# Fitting a nanobody to an acidic helix

The surface covered by this nanobody was mostly one helix, where acidic side chains lay beside a small hydrophobic patch, together with some neighbouring loop residues. It belonged to a bacterial GST N-terminal domain-containing protein. All structures and binding effects described here were predicted by computer, and none was measured.

Target sequence: MADLELELYFYPECGFSKSVLNTIQNLSIADRIVLKDIRQNLEFEDELIALCGDSTVPTLTVNGEIMHESEAIKRFLVDQFLD

Starting nanobody: QVQLVESGGGLVQPGGSLRLSCVASGFTDDPGTYYGDGWFRQAPGKEREGLSRIYNKSNGGTSYSDSVKGRFTISRDNAKNTVYLQMNSLKPEDTAVYYCARVRIDRITKTPVYYWGQGTQVTVSS

Predicted starting complex, target first:
């Protein structure tokens, strides 16, 4: 089973981001995900724009591949980490 | 050949103001190139912190980090190829080397490419 490189682009006031962050907390996987607050460090916003063409959050990268939509992100995380 | 040169740093008392300038030269802009000009700072023993960015394709669209929002204002004079950072209500924790940077989106690698200035010291002290 390969290790996943997971990065989440977010900002705390975004409701969809909060939903993903709650899932991360409930699964106890904060140690497995690099959290990138795009409003705390603008280098993270630059990275997201380069990857996606805009700064829409939440966005998860999975080994560098883009996953949009909070519901899809939550399903993925539950599938990978529940059990 | 590309250069970003900061100026305007110095010593200022708490509560004071400074205006930093950054002059860009030597850049060859392709049509449609998306870039931002911005300000960063680094205090001794701390990670570099991105403070503000102004975009080339918006009506002065700007971003601010939460650490400076409300106190710092970024602006641009396209005729002079110059970006400014107006810093008000300065605090001792704002003491750092301030860097101007241009970020360009590399269309092939989908990565940001940074061009950095040399930095200008800002010291906020009694």
């Amino acid at each position: 089973m390969a290790d996943l490189e997971l990065e989440l682009y977010f900002y705390p006031e975004c409701g969809f981001s909060k939903s993903v962050l709650n899932t991360i907390q409930n699964l106890s996987i904060a140690d497995r995900i690099v959290l990138k607050d795009i409003r705390q460090n603008l280098e993270f916003e630059d990275e997201l724009i380069a990857l996606c063409g805009d700064s829409t959050v939440p966005t998860l990268t999975v080994n560098g591949e883009i996953m949009h939509e909070s519901e899809a992100i939550k399903r993925f995380l539950v599938d990978q980490f529940l059990d | 050949q590309v250069q970003l040169v900061e100026s305007g740093g110095g010593l200022v008392q708490p509560g004071g103001s400074l205006r930093l300038s950054c002059v860009a030269s030597g850049f060859t802009d392709d049509p449609g190139t998306y870039y931002g000009d911005g300000w960063f700072r680094q205090a001794p023993g701390k990670e570099r912190e991105g403070l503000s960015r102004i975009y080339n394709k918006s009506n002065g669209g700007t971003s601010y980090s939460d650490s400076v929002k409300g106190r710092f204002t970024i602006s641009r004079d396209n005729a002079k190829n110059t970006v400014y950072l107006q810093m008000n209500s300065l605090k001792p924790e704002d003491t750092a080397v301030y860097y101007c940077a241009r970020v360009r989106i590399d269309r092939i690698t989908k990565t940001p490419v940074y061009y950095w200035g040399q930095g200008t010291q800002v010291t906020v002290s009694s």

Residues are numbered sequentially along each chain, not by an antibody scheme. At the start, the binder's R53, V103, P112 and Y114 surrounded target D46, while its Y34, Y55 and I105 lay against target I49. The framework also took part, with F40 and R48 meeting target E43. Each variant was made from, and compared with, the best design so far, called the template.

## 1. I105M

Binder I105, in CDR3, rested against target I49 and A50. Should it become methionine, the prediction ran, recognition of the target would improve.

M105 kept those contacts and also reached target D46. Its longer, unbranched side chain probably followed the helix surface more closely. This variant became the template.

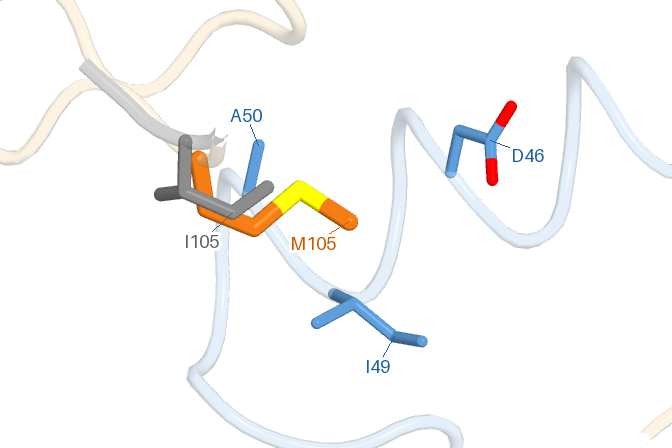
I105M is shown with the old side chain in gray, the new one in orange, and target D46, I49 and A50 in blue. Throughout, dashed lines are the polar contacts of just the one model drawn; the text goes by what most predictions agree on, which may be fewer bonds.

## 2. V103N

Binder V103, also in CDR3, sat against target D46. The computed reading of V103N was a large loss in affinity.

No reliable placement on the target emerged. Asparagine is polar and lacks valine's branching near the backbone, so it may have disturbed the packing or the shape of CDR3. The template kept V103.

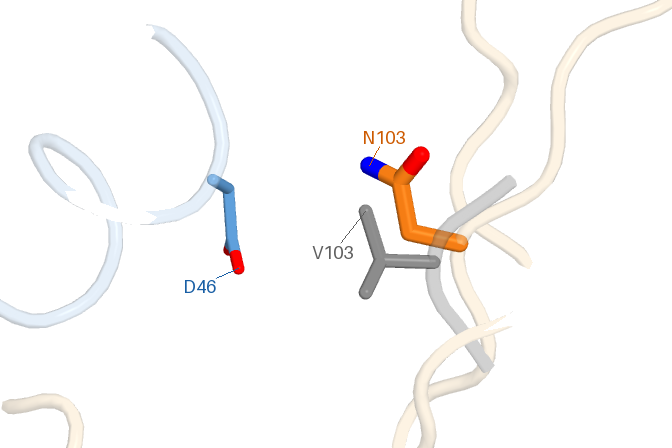
V103N is overlaid on the template's pose beside target D46.

## 3. D29F+G32D+T111R

Binder D29 and G32, in CDR1, had no lasting contact with the target, and T111 in CDR3 only grazed target A50. By the calculation, the three mutations appeared to boost binding greatly.

The new side chains touched no more than the old ones, but contacts shifted elsewhere. Binder Y35 replaced Y34 and Y55 against target I49, and Y55 lost a hydrogen bond to target E45. Binder R48 and G50 gained backbone hydrogen bonds with target N41. The nanobody may have settled differently, and arginine may have suited the acidic surface, but no single mutation could be credited. All three entered the template.

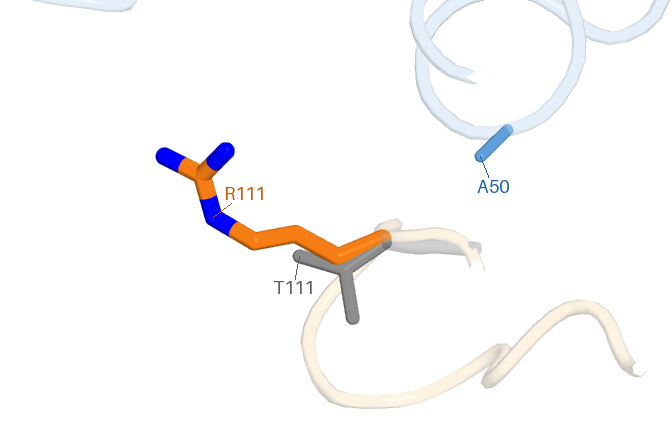
T111R is shown beside target A50.

## 4. Y35L

Binder Y35, in CDR1, now leaned on target I49. As a result of Y35L, predicted affinity was lost.

L35 touched target A50 instead. Binder R53 and Y55 gained contacts around target E45 and D46, but R48 and G50 lost their backbone hydrogen bonds to the target's N41–L42 stretch. The larger aromatic ring may have held the binder at an angle that allowed those bonds. Y35 stayed.

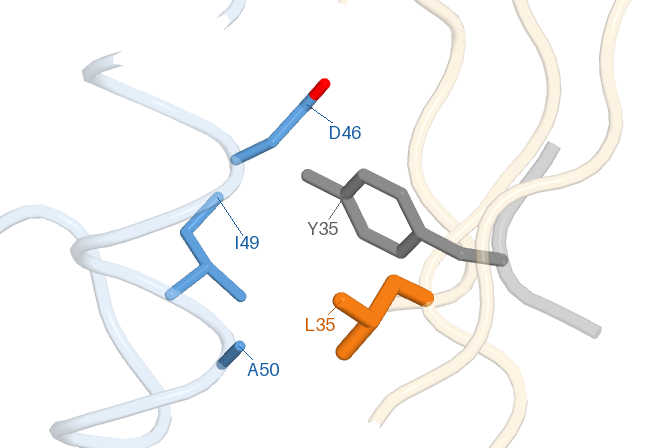
Y35L is shown with target D46, I49 and A50.

## 5. Y35W+K110S+P112K

Binder Y35 touched target I49, while in CDR3, K110 lay on target L51 and P112 on target D46 and E47. The prediction marked this variant as probably a far worse binder.

Its bound position was uncertain. Tryptophan may have been too bulky, serine too short, or the loop too loose without proline, and these effects could not be separated. The template was unchanged.

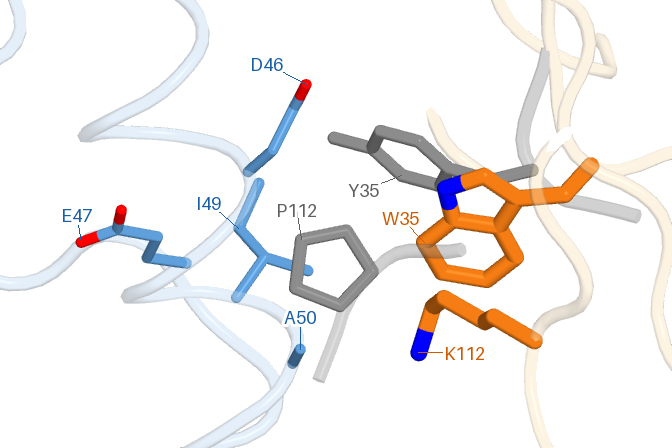
P112K and Y35W are overlaid on the template's pose with target D46, E47, I49 and A50.

## 6. R53N+M105S+Y114L

All three original binder residues met target D46: R53 in CDR2 by a salt bridge, M105 by packing, and Y114 in CDR3 by packing and a hydrogen bond. M105 also covered target I49 and A50, and Y114 touched target E43. Were these mutations made, recognition was expected to deteriorate sharply.

No convincing complex was found. Removing a positive charge, a long nonpolar side chain and a phenolic hydroxyl together probably dismantled the site that held D46. None of the mutations was kept.

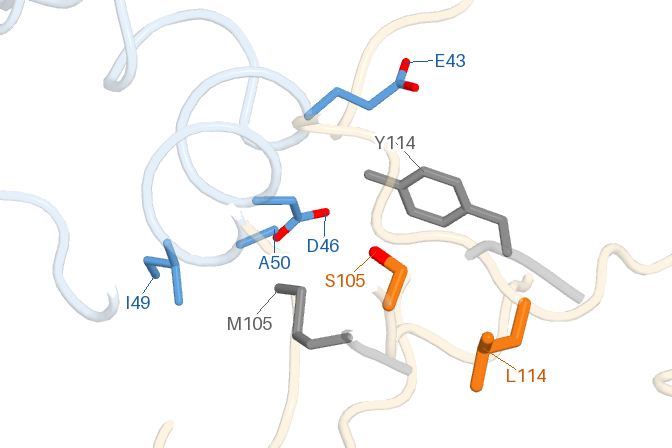
M105S and Y114L are overlaid on the template's pose with target E43, D46, I49 and A50.

## 7. D32G+M105I+R111D

Binder D32 had no stable partner on the target, M105 spanned target D46, I49 and A50, and R111 brushed A50. The computed reading was probably a large loss in affinity.

G32 remained out of contact and D111 still skimmed A50, but I105 reached only A50. Binder K110 left target L51, although Y55 regained its hydrogen bond to target E45. Reduced packing at 105 would agree with variant 1, and the acidic helix may have repelled the new aspartate, but neither cause was isolated. The template stood.

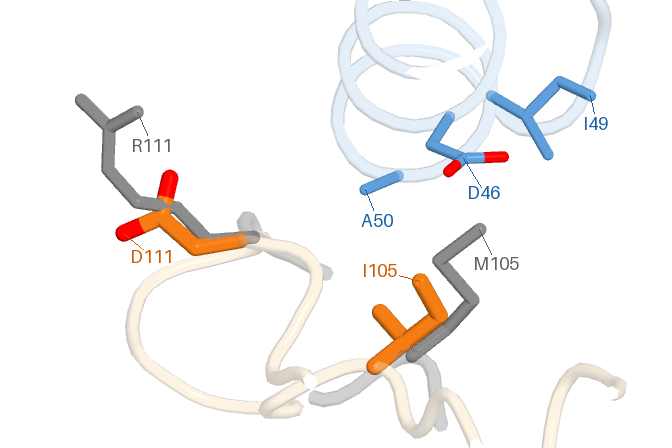
M105I and R111D are shown with target D46, I49 and A50.

## 8. Y35V+K110F+Y114H

Binder Y35 lay on target I49 and K110 on target L51, while Y114 touched target E43 and hydrogen-bonded to target D46. In the modelling, this combination appeared to compromise binding severely.

The variant could not be placed with confidence. Shortening both tyrosines may have withdrawn support from the helix, though losing the lysine's charge could also have mattered. The variant was set aside.

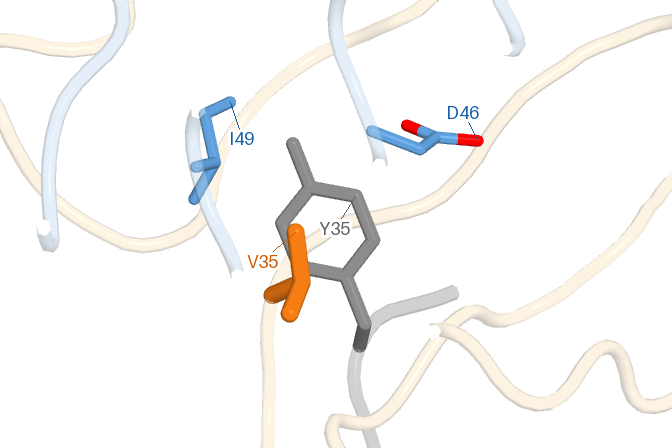
Y35V is shown with target D46 and I49.

## 9. R53L

Binder R53 formed a salt bridge with target D46. With R53L alone, much of the predicted affinity was lost.

There was no dependable bound structure to inspect, but this single mutation showed that the position mattered in itself. Leucine cannot pair with a carboxylate, so covering D46 probably became costly without a compensating charge. R53 was retained.

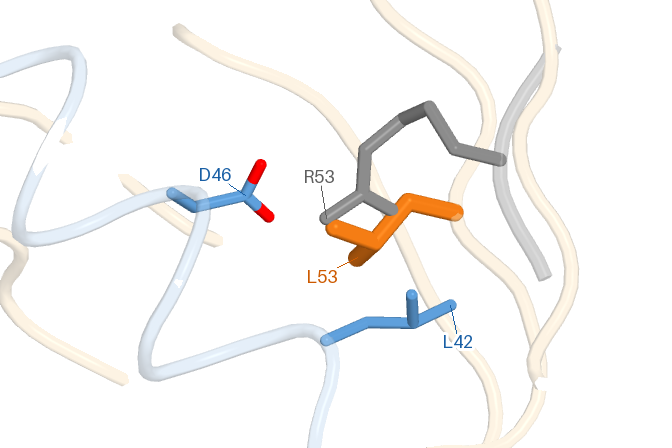
R53L is shown with target L42 and D46.

## 10. M105L

Binder M105 stretched across target D46, I49 and A50. The computed verdict on leucine: probably a far worse binder.

No trustworthy arrangement of the two proteins resulted. Leucine and isoleucine are both hydrophobic and close to methionine in size, yet both fared worse. Shape was the likelier requirement, with a flexible, unbranched chain fitting best. M105 remained.

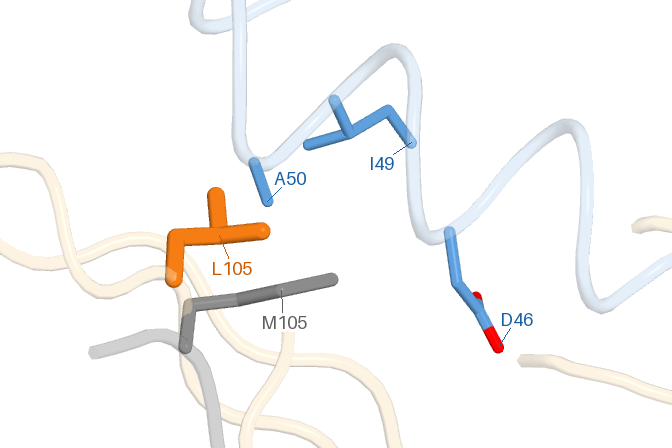
M105L is shown with target D46, I49 and A50.

## 11. R53T+K110V+P112N

Binder R53 paired with target D46, K110 touched target L51, and P112 rested on target D46 and E47. Should all three be replaced in this way, modelled recognition would deteriorate greatly.

The binding geometry was left unresolved. Given variant 9, losing the arginine may have been enough, so little could be concluded about the other mutations. The template did not change.

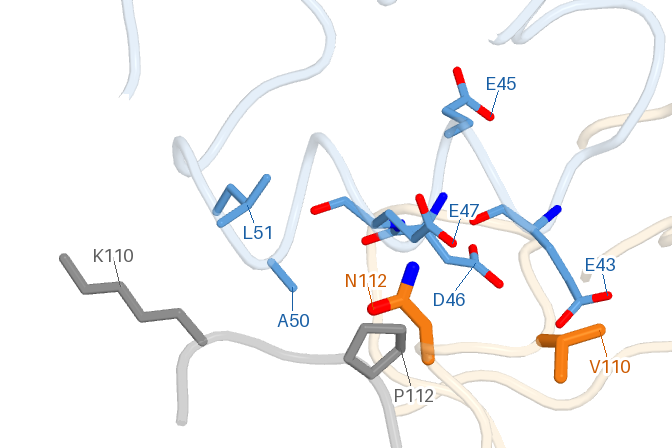
P112N and K110V are overlaid on the template's pose with target E43, E45, D46, E47, A50 and L51.

## 12. T33Y

Binder T33, in CDR1, made no persistent contact with the target. The prediction for T33Y read as a probable loss in affinity.

Y33 made none either. Elsewhere, binder S63 gained a hydrogen bond to target E45, while binder K69 came near the similarly charged target R39. These mixed changes gave no clear explanation, and T33 was kept.

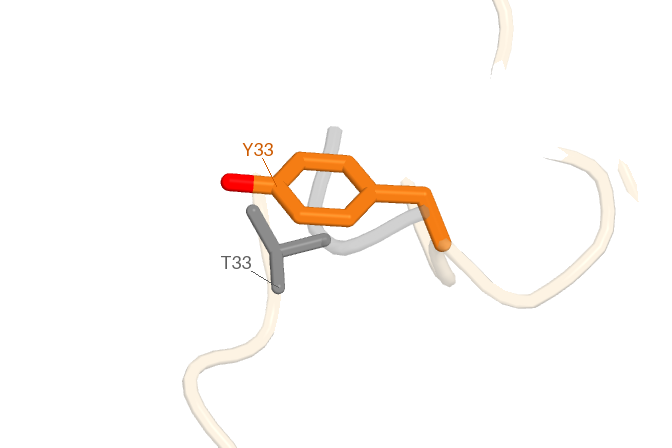
T33Y is shown with no target residue near enough to draw.

## 13. K110R

Binder K110 lay against target L51, near the end of the helix. According to the calculation, K110R appeared to boost binding.

R110 formed a hydrogen bond to the backbone of L51. Arginine preserves the positive charge while offering more reach and more hydrogen-bond donors, which probably suited an exposed carbonyl at the helix end. This variant became the template.

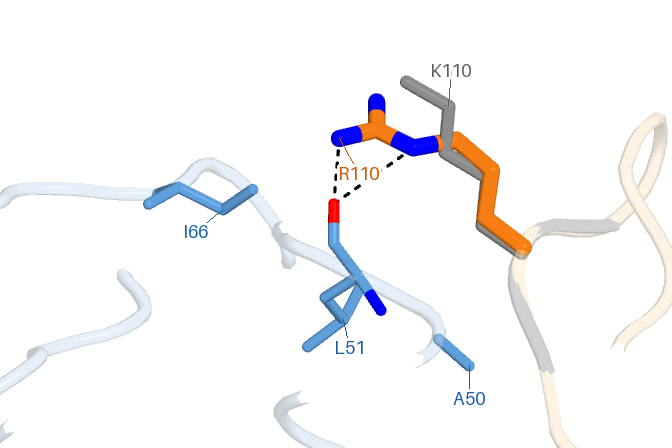
K110R is shown with target A50, L51 and I66.

## 14. T33Y

In the new template, binder T33 still had no regular contact with the target. As a result of T33Y, computed affinity again fell.

Y33 gained no partner, and the contacts did not explain the loss. The K69–R39 approach did not newly appear this time, so an effect of the bulky ring on CDR1 shape was a more plausible common cause. The mutation was dropped.

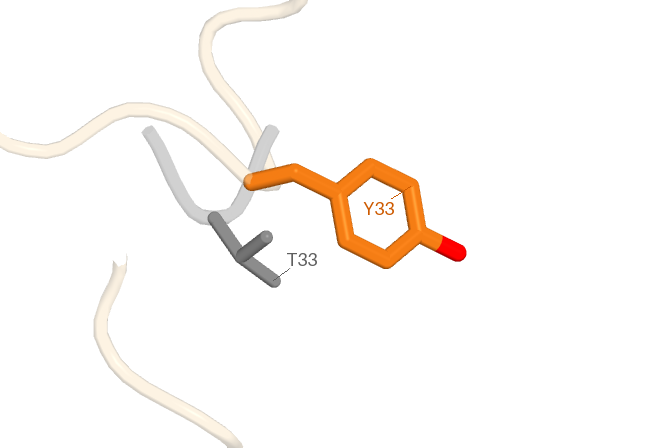
T33Y is shown without target residues, none being close enough to draw.

## 15. G61A

Binder G61, in CDR2, had no sustained contact with the target. The prediction marked G61A as probably a neutral change.

A61 also stayed out of contact, suggesting that there was room for a methyl group but nothing for it to grip. The template kept glycine.

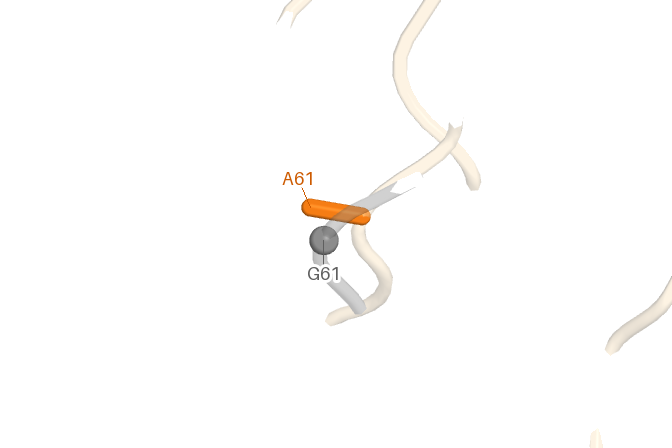
G61A is shown with no target residue in drawing range.

## 16. Y35F+R110L+Y114K

Binder Y35 touched target I49, R110 bonded to the backbone of target L51, and Y114 both lay against and hydrogen-bonded to target D46. With these mutations made, recognition was predicted to deteriorate steeply.

No credible complex emerged. Leucine's side chain cannot donate a hydrogen bond, and lysine lacks tyrosine's flat ring. Either might have outweighed the milder Y35F, but none was tested alone. The template was retained.

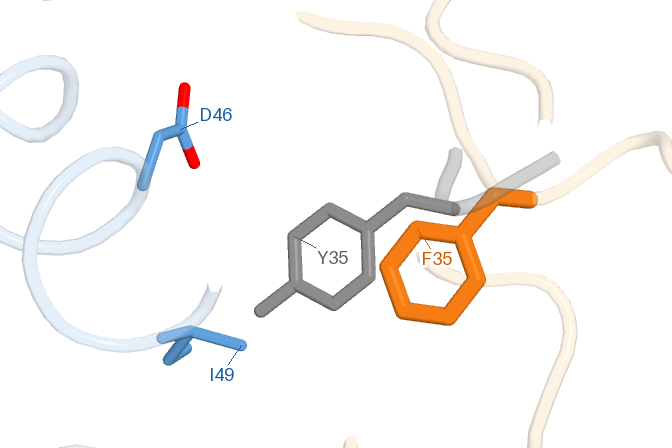
Y35F is overlaid on the template's pose with target D46 and I49.

## The best design and what the target favors

The best design was variant 13, carrying D29F+G32D+I105M+K110R+T111R. It was predicted to bind far better than the start, with moderate confidence in its modelled interface.

Final nanobody: QVQLVESGGGLVQPGGSLRLSCVASGFTFDPDTYYGDGWFRQAPGKEREGLSRIYNKSNGGTSYSDSVKGRFTISRDNAKNTVYLQMNSLKPEDTAVYYCARVRMDRITRRPVYYWGQGTQVTVSS

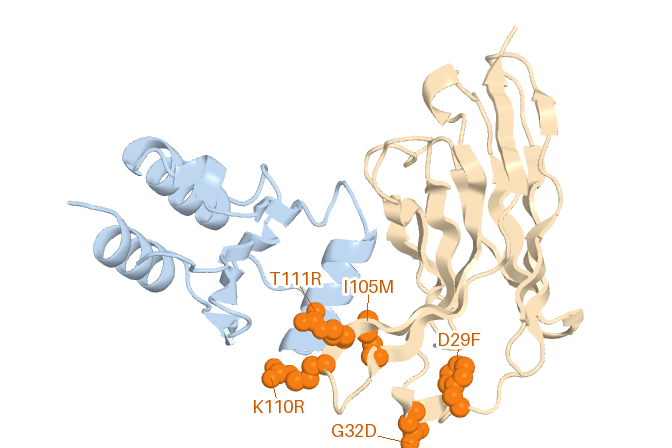
The final complex is shown with the target in pale blue, the binder in pale orange, and side chains that differ from the start as orange spheres.

The predictions favored a binder that enclosed target D46, with a positive arginine at 53, a compact nonpolar valine at 103, and a flexible methionine at 105 extending over target I49 and A50. Binder P112 and Y114 completed this site, although they were changed only in combinations. Further along the helix, the predictions preferred an aromatic tyrosine at 35 against target I49 and an arginine at 110 bonding to the backbone of target L51. Framework residues F40, R48, G50 and D66, never mutated, held the target's stretch from R39 to E43. Binder F29, D32 and R111 were supported only as a group.

The changes to avoid, by the same predictions, were removing the charge at 53, placing asparagine at 103, using a branched side chain at 105, shrinking 35 to leucine, and putting tyrosine at 33.